Reading an antibody interface with Gp172

The starting design is an antibody Fv, a pair of heavy-chain and light-chain variable domains, that sits across an acidic loop and neighbouring strands of its target, Gp172.

Target sequence: MEENQIKLLLMNQRSEYLIGKVTELDEEPSILIEKCYEVTGEDTMIPFPKYSSQRDVFLTSENILSILDPTPKLLEIYNKL

Starting design: VH: QVQLQESGPGLVKPSETLSLTCTVSGFSVSGYFLHWVRQAPGKGLEWLGVIYNSRLTFYNTPFTSRLTISVDTSKNQFSLKLSSVTAADTAVYYCARLLGKRGAHWGQGTLVTVSS VL: EIVLTQSPDFQSVTPKEKVTITCRASQSVSKYLHWYQQKPDQSPKLLIKHATELMSGIPSRFSGSGSGTDFTLTINSLEAEDAATYYCQQALSQLKTFGQGTKLEIK

Folding the sequences together gives this model.
Amino acid sequence: MEENQIKLLLMNQRSEYLIGKVTELDEEPSILIEKCYEVTGEDTMIPFPKYSSQRDVFLTSENILSILDPTPKLLEIYNKL
Amino acid sequence: QVQLQESGPGLVKPSETLSLTCTVSGFSVSGYFLHWVRQAPGKGLEWLGVIYNSRLTFYNTPFTSRLTISVDTSKNQFSLKLSSVTAADTAVYYCARLLGKRGAHWGQGTLVTVSS
Amino acid sequence: EIVLTQSPDFQSVTPKEKVTITCRASQSVSKYLHWYQQKPDQSPKLLIKHATELMSGIPSRFSGSGSGTDFTLTINSLEAEDAATYYCQQALSQLKTFGQGTKLEIK
């Protein structure tokens, strides 16, 4: 269950690609991403958000363009963090 | 069916801690936003705070130093503690799930009076 | 903080007339605004979610409109049982806020 919930978020009108454990909720902000990182390359990621120690982030559903499966390479790197 | 019910003392002395428990049935406290809202006599609704998944809490700004919301998953309950109360904290207190697939669910409310 | 300002604060109304209540947000809340009805000594009841979505079991005389910062609750052909206080609530952020309320009384 938890491994199947590591997702890549393609943000609406934003440049950030986010990776983490995604849960869809029935109340806005309806997207929870836990242990969140920003993908900065094909094999690189940094903690997200910047300037906060929080890694569990609630997002409104309108900020999300798509919820995708990460590449096997990104998932491999993510699981070692 | 989804039900929420507040319980706790109806009278609290000034400077002490107001403590309330919400007992939940029909859903798990672990999977939902769980809110506390209050209403002073003759006044409007005031949102106090929320907890998700037993650990992610968000409090209304005036209450950040006095308010604690917590969950007891074994009893399917969540609780409110408000420290250092004054007469201004006299209100009906509601626990709620503000939005779900079947709508919002509120407890019936419990009046807490802060008086000597 | 997102402030919600309702108008009017109070209105005395005649049965069968149309009633309009407004809610203005200090910044955009997109469609994430809800309307509640509260009768004396009762818990609030959700009437409309996401600005326009009428909840199951709510009479069709209730409707909602708007998005962004300006929202309206309309009661077409008011019934005596609609005498209550109405609140808007923003649901864009985890930090929820309510409007100050609009009390409707029957003339």

Numbering is sequential along each chain. Heavy-chain Phe33, Tyr52, Leu56 and Phe58 gather around target Phe58, while heavy-chain Arg55 pairs with target Glu34 and Asp56. The target loop presents Asp26 to heavy-chain Arg97, Glu27 to heavy-chain His35, and the backbone of Glu28 to light-chain Lys96. Light-chain Ser30 and Tyr32 reach a target helix at Glu62. Every structure and binding effect here is computed rather than measured. Each mutant is compared with the parent, the best design so far.

1. Is binding tighter or looser after heavy-chain Leu56Tyr? Result: tighter, by prediction. In CDR-H2, leucine touches only target Phe58. Tyrosine also lies against target Leu32 and Asp56 and hydrogen-bonds to Glu34 and Asp56, so its ring probably covers this strand surface more fully. This mutant becomes the parent.

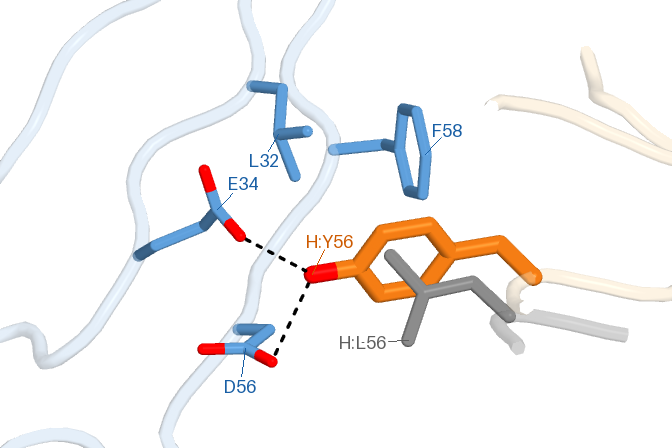
Heavy-chain Leu56Tyr, with the old side chain gray, the new one orange, and target Leu32, Glu34, Asp56 and Phe58 blue. Only one of the repeated predictions is pictured each time, with dashes for its possible hydrogen bonds; the text follows the consensus of the predictions, so the two can differ.

2. True or false: light-chain Ala91Ser/Lys96Arg changes binding very little? Result: true, as modelled. In CDR-L3, arginine reproduces lysine's salt bridge to target Glu27 and hydrogen bond to the Glu28 backbone, suggesting that either positive side chain serves. Serine, like alanine, only grazes the target loop. The parent stays.

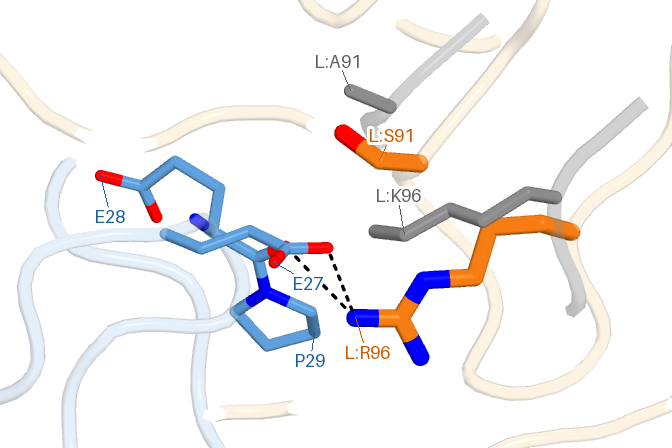
Light-chain Ala91Ser/Lys96Arg beside target Glu27, Glu28 and Pro29.

3. What verdict describes the predicted binding consequence of heavy-chain Tyr56Val? Result: decline. Valine keeps only the contact with target Phe58, apparently being too short to reach Leu32, Glu34 and Asp56. Heavy-chain Tyr32 also loses contact with target Asp26. Tyrosine is retained.

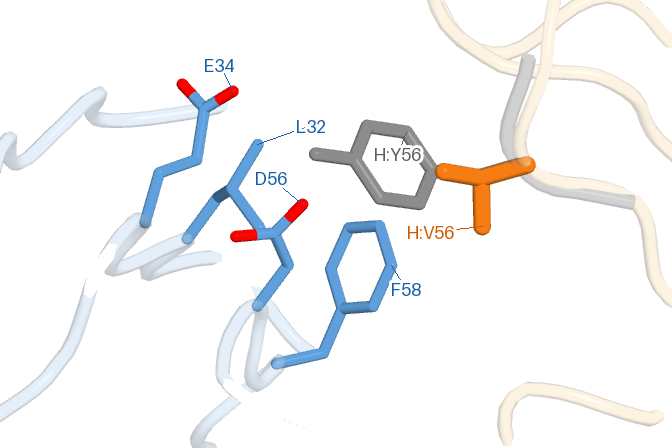
Heavy-chain Tyr56Val beside target Leu32, Glu34, Asp56 and Phe58.

4. What binding outcome is expected from heavy-chain Arg55Lys/light-chain Ala91Asn? Result: likely comparable to the parent. In CDR-H2, lysine keeps the salt bridge to target Glu34 but loses the one to Asp56. The asparagine adds a hydrogen bond to the backbone of target Glu28. These changes may cancel, or both may be minor, and neither is kept.

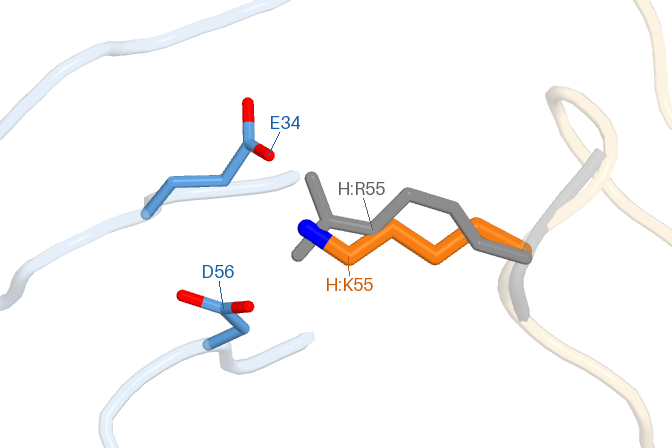
Heavy-chain Arg55Lys with target Glu34 and Asp56.

5. True or false: heavy-chain Tyr56Trp/light-chain Lys96Asn would boost affinity? Result: false; predicted affinity goes down. Tryptophan covers tyrosine's patch without its hydrogen bonds, while asparagine gives up lysine's links to target Glu27 and Glu28. Removing a positive charge from beside an acidic loop is a plausible cost, but the bulkier ring could also contribute. The parent stands.

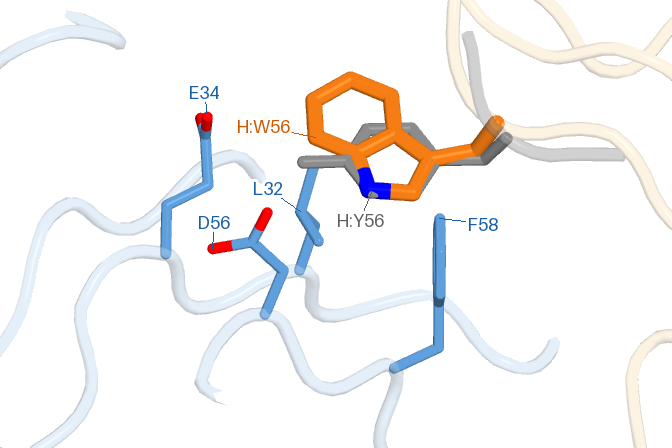
Heavy-chain Tyr56Trp with target Leu32, Glu34, Asp56 and Phe58.

6. Does heavy-chain Tyr56Phe/light-chain Ser30Gly make a weaker binder? Result: no, computed binding is about the same. Phenylalanine still rests on target Leu32, Asp56 and Phe58, but lacks tyrosine's hydrogen bonds. Glycine in CDR-L1 drops the hydrogen bond to target Glu62. These bonds seem to add little, perhaps because water can replace them. Neither substitution is adopted.

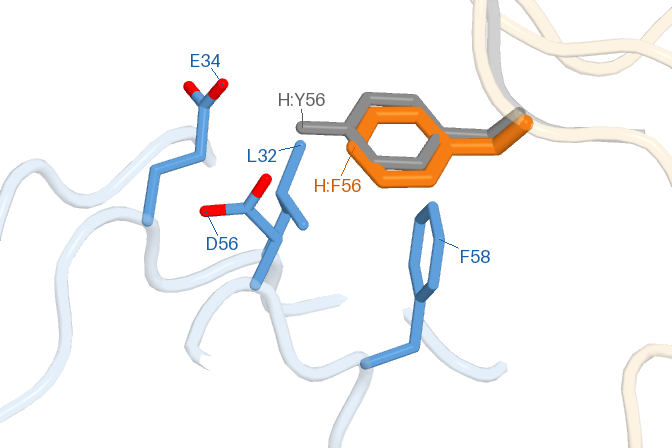
Heavy-chain Tyr56Phe beside target Leu32, Glu34, Asp56 and Phe58.

7. Tighter or looser binding after heavy-chain Tyr52Trp? Result: looser, as modelled. Both rings at this CDR-H2 position touch target Leu25 and Leu32, but tryptophan trades target Phe58 for Thr23. A small polar neighbour is probably a poor replacement for an aromatic one. Tyrosine stays.

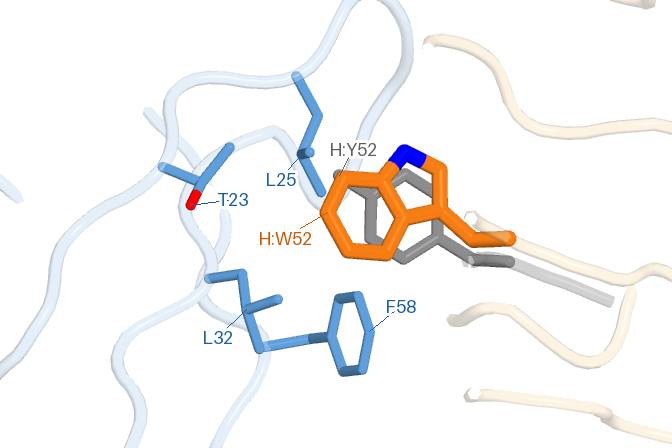
Heavy-chain Tyr52Trp among target Thr23, Leu25, Leu32 and Phe58.

8. True or false: heavy-chain His35Tyr hardly alters binding? Result: false; predicted binding deteriorates. At this CDR-H1 position, both side chains touch and hydrogen-bond to target Glu27, so the contacts do not explain the loss. The larger ring may simply fit less comfortably. Histidine is retained.

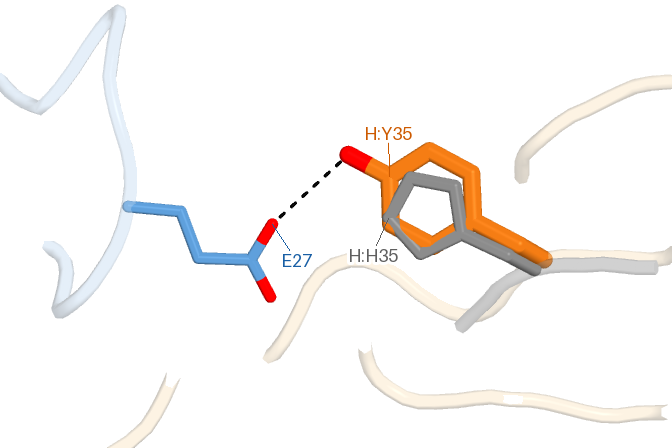
Heavy-chain His35Tyr next to target Glu27.

9. What is the computed effect on binding of heavy-chain Phe33Tyr/light-chain Gln94Leu? Result: improvement. In CDR-H1, tyrosine keeps phenylalanine's contacts with target Leu25, Glu27 and Phe58, and now touches Pro29 and hydrogen-bonds to its backbone. In CDR-L3, leucine meets target Pro29 and Phe58, where the parent's glutamine meets only Pro29. Either substitution could improve the fit around this nonpolar patch, and both pass into the new parent.

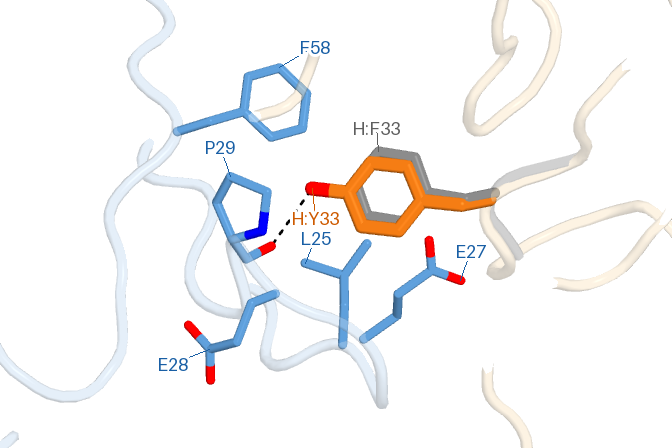
Heavy-chain Phe33Tyr with target Leu25, Glu27, Glu28, Pro29 and Phe58.

10. How is heavy-chain Phe58Leu/Arg97Asn expected to bind? Result: likely less well than the parent. Leucine in CDR-H2 loses the ring's contact with target Phe58. Asparagine in CDR-H3 loses the salt bridge to target Asp26 and only brushes Glu27. An aromatic contact and a charge pair vanish together, so their costs cannot be separated. The parent stays.

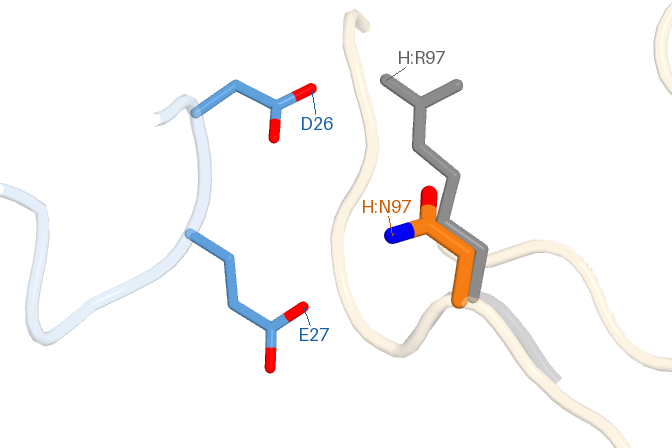
Heavy-chain Arg97Asn near target Asp26 and Glu27.

11. True or false: light-chain Leu92Thr/Ser93Phe would raise affinity? Result: false; predicted affinity stays about level. Before and after, these CDR-L3 residues only skim the target around Pro29 and Thr60. A large hydrophobic ring presumably gains little without a surface to lie against. Neither substitution is kept.

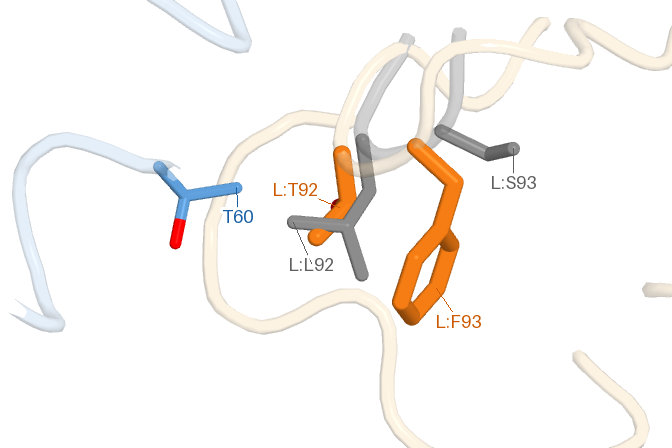
Light-chain Leu92Thr/Ser93Phe near target Thr60.

12. Does heavy-chain Leu99Pro/light-chain Ala91Gly make a weaker binder? Result: no, a stronger one, by prediction. Proline makes less contact with target Glu27 than leucine does, and glycine, like alanine, scarcely reaches target Glu28. The new contacts lie elsewhere in CDR-H3: heavy-chain Lys101 and Arg102 form backbone hydrogen bonds with target Asp26, and Arg102 also rests against it, while heavy-chain Arg97 loses its salt bridge there. Proline's rigidity, the room left by glycine, or both may let the loop settle differently. Both are carried forward.

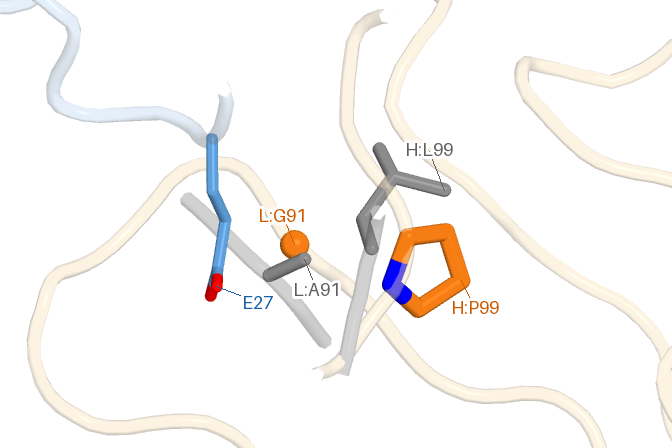
Heavy-chain Leu99Pro/light-chain Ala91Gly with target Glu27.

13. Is binding tighter or looser after heavy-chain Tyr56Phe alone? Result: neither, really, in the prediction. The ring still covers target Leu32, Asp56 and Phe58. Its hydrogen bonds disappear, as does a salt bridge between heavy-chain Arg102 and target Asp26. Set beside the leucine and valine results, this suggests that the ring matters more than its hydroxyl. The parent keeps tyrosine.

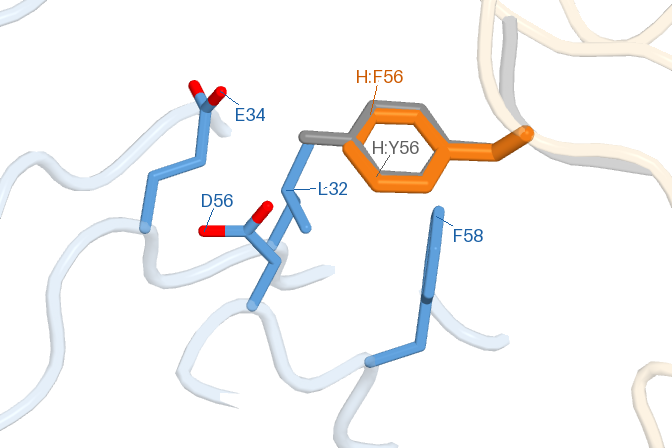
Heavy-chain Tyr56Phe with target Leu32, Glu34, Asp56 and Phe58.

14. True or false: heavy-chain Tyr33Met/Phe58Tyr changes binding very little? Result: true, as computed. Methionine keeps contact with target Leu25, Glu27 and Phe58 but lets go of Pro29, and the new tyrosine still meets target Phe58. The salt bridge from heavy-chain Arg102 to target Asp26 is again lost. Neither that bridge nor the hydrogen bond to target Pro29 appears essential. The parent is unchanged.

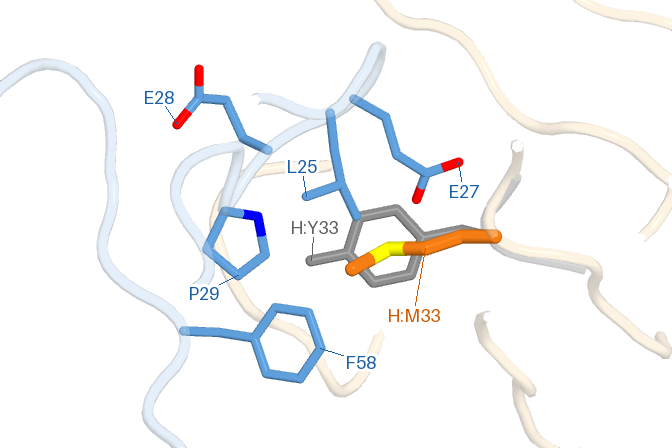
Heavy-chain Tyr33Met among target Leu25, Glu27, Glu28, Pro29 and Phe58.

15. Which verdict sums up the modelled binding effect of heavy-chain Leu98Asn/Gly100Lys? Result: decline. In CDR-H3, asparagine remains as marginal a contact as leucine. Lysine reaches much further than glycine, touching target Asp26 and Glu27, pairing with Glu28, and hydrogen-bonding to target Ser30 and the Asp26 backbone. Heavy-chain Arg97 regains its salt bridge, but heavy-chain Lys101 and Arg102 lose their backbone hydrogen bonds with target Asp26. The parent's loop arrangement may be worth more than the added contacts, and either substitution could disturb it. Neither is kept.

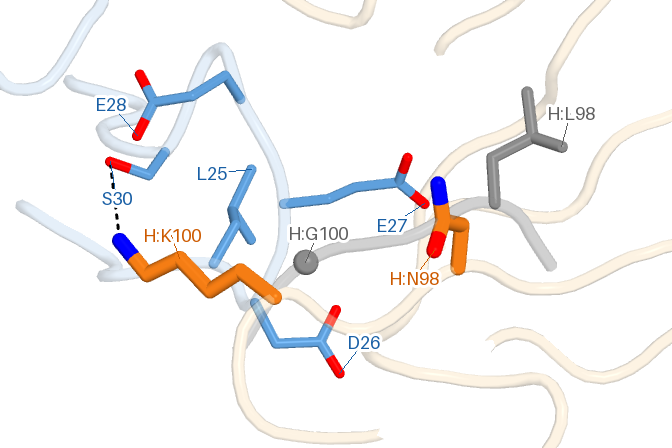
Heavy-chain Leu98Asn/Gly100Lys beside target Leu25, Asp26, Glu27, Glu28 and Ser30.

16. What binding outcome is expected from heavy-chain Tyr33Arg? Result: likely comparable to the parent. Arginine's long side chain covers the same target residues as tyrosine and hydrogen-bonds to the backbone of target Glu27 and Glu28 as well as Pro29. The cost of partly burying a charge may offset the extra bonds. Tyrosine stays.

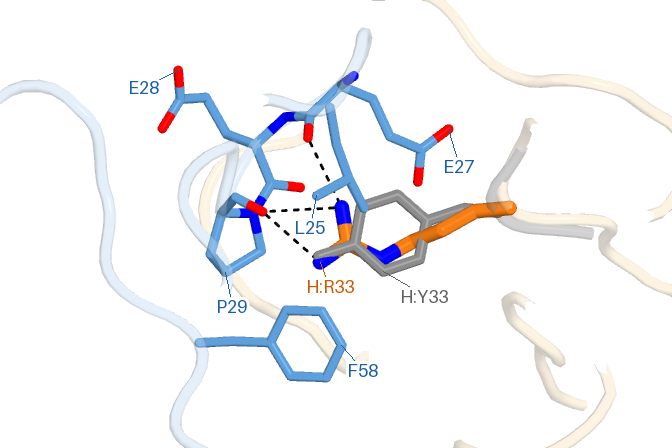
Heavy-chain Tyr33Arg with target Leu25, Glu27, Glu28, Pro29 and Phe58.

The best design overall is mutant 12, which carries heavy-chain Phe33Tyr/Leu56Tyr/Leu99Pro and light-chain Ala91Gly/Gln94Leu. It is predicted to bind far better than the starting design, and its interface is modelled with confidence.

Final design: VH: QVQLQESGPGLVKPSETLSLTCTVSGFSVSGYYLHWVRQAPGKGLEWLGVIYNSRYTFYNTPFTSRLTISVDTSKNQFSLKLSSVTAADTAVYYCARLPGKRGAHWGQGTLVTVSS VL: EIVLTQSPDFQSVTPKEKVTITCRASQSVSKYLHWYQQKPDQSPKLLIKHATELMSGIPSRFSGSGSGTDFTLTINSLEAEDAATYYCQQGLSLLKTFGQGTKLEIK

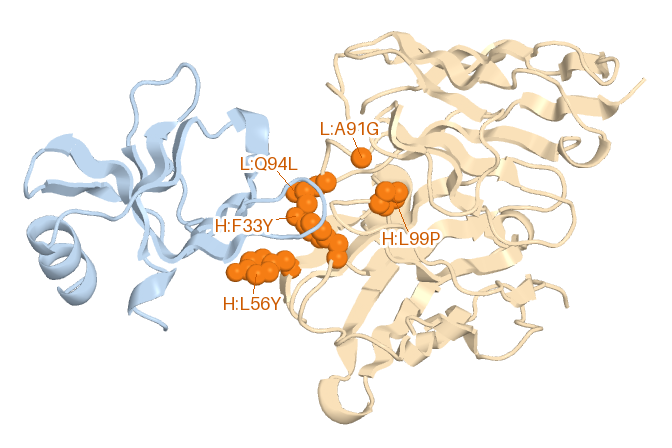
The whole final complex, with Gp172 pale blue, the binder pale orange, and side chains that differ from the start as orange spheres.

What, then, does Gp172 want from a binder? Over target Leu25, Leu32 and Phe58, the predictions favor an aromatic cluster on the heavy chain: tyrosine at 52, and tyrosine or phenylalanine at 56 and 58. Heavy-chain position 33 is more permissive, accepting tyrosine, arginine or, in a paired substitution, methionine. Light-chain Leu94, favored together with heavy-chain Tyr33, adds nonpolar cover over target Pro29 and Phe58.

At the acidic loop, the predictions favor heavy-chain His35 and a lysine or arginine at light-chain 96 facing target Glu27. They also favor backbone hydrogen bonds from heavy-chain 101 and 102 to target Asp26, which appear with heavy-chain Pro99 and light-chain Gly91.

The choices to avoid on the heavy chain are leucine or valine at 56, tryptophan at 52 and tyrosine at 35. Heavy-chain Phe58Leu/Arg97Asn, heavy-chain Leu98Asn/Gly100Lys and heavy-chain Tyr56Trp/light-chain Lys96Asn are disfavored as pairs. Overall, the predictions seem to reward well-fitted rings and a well-placed CDR-H3 backbone more than extra side-chain hydrogen bonds.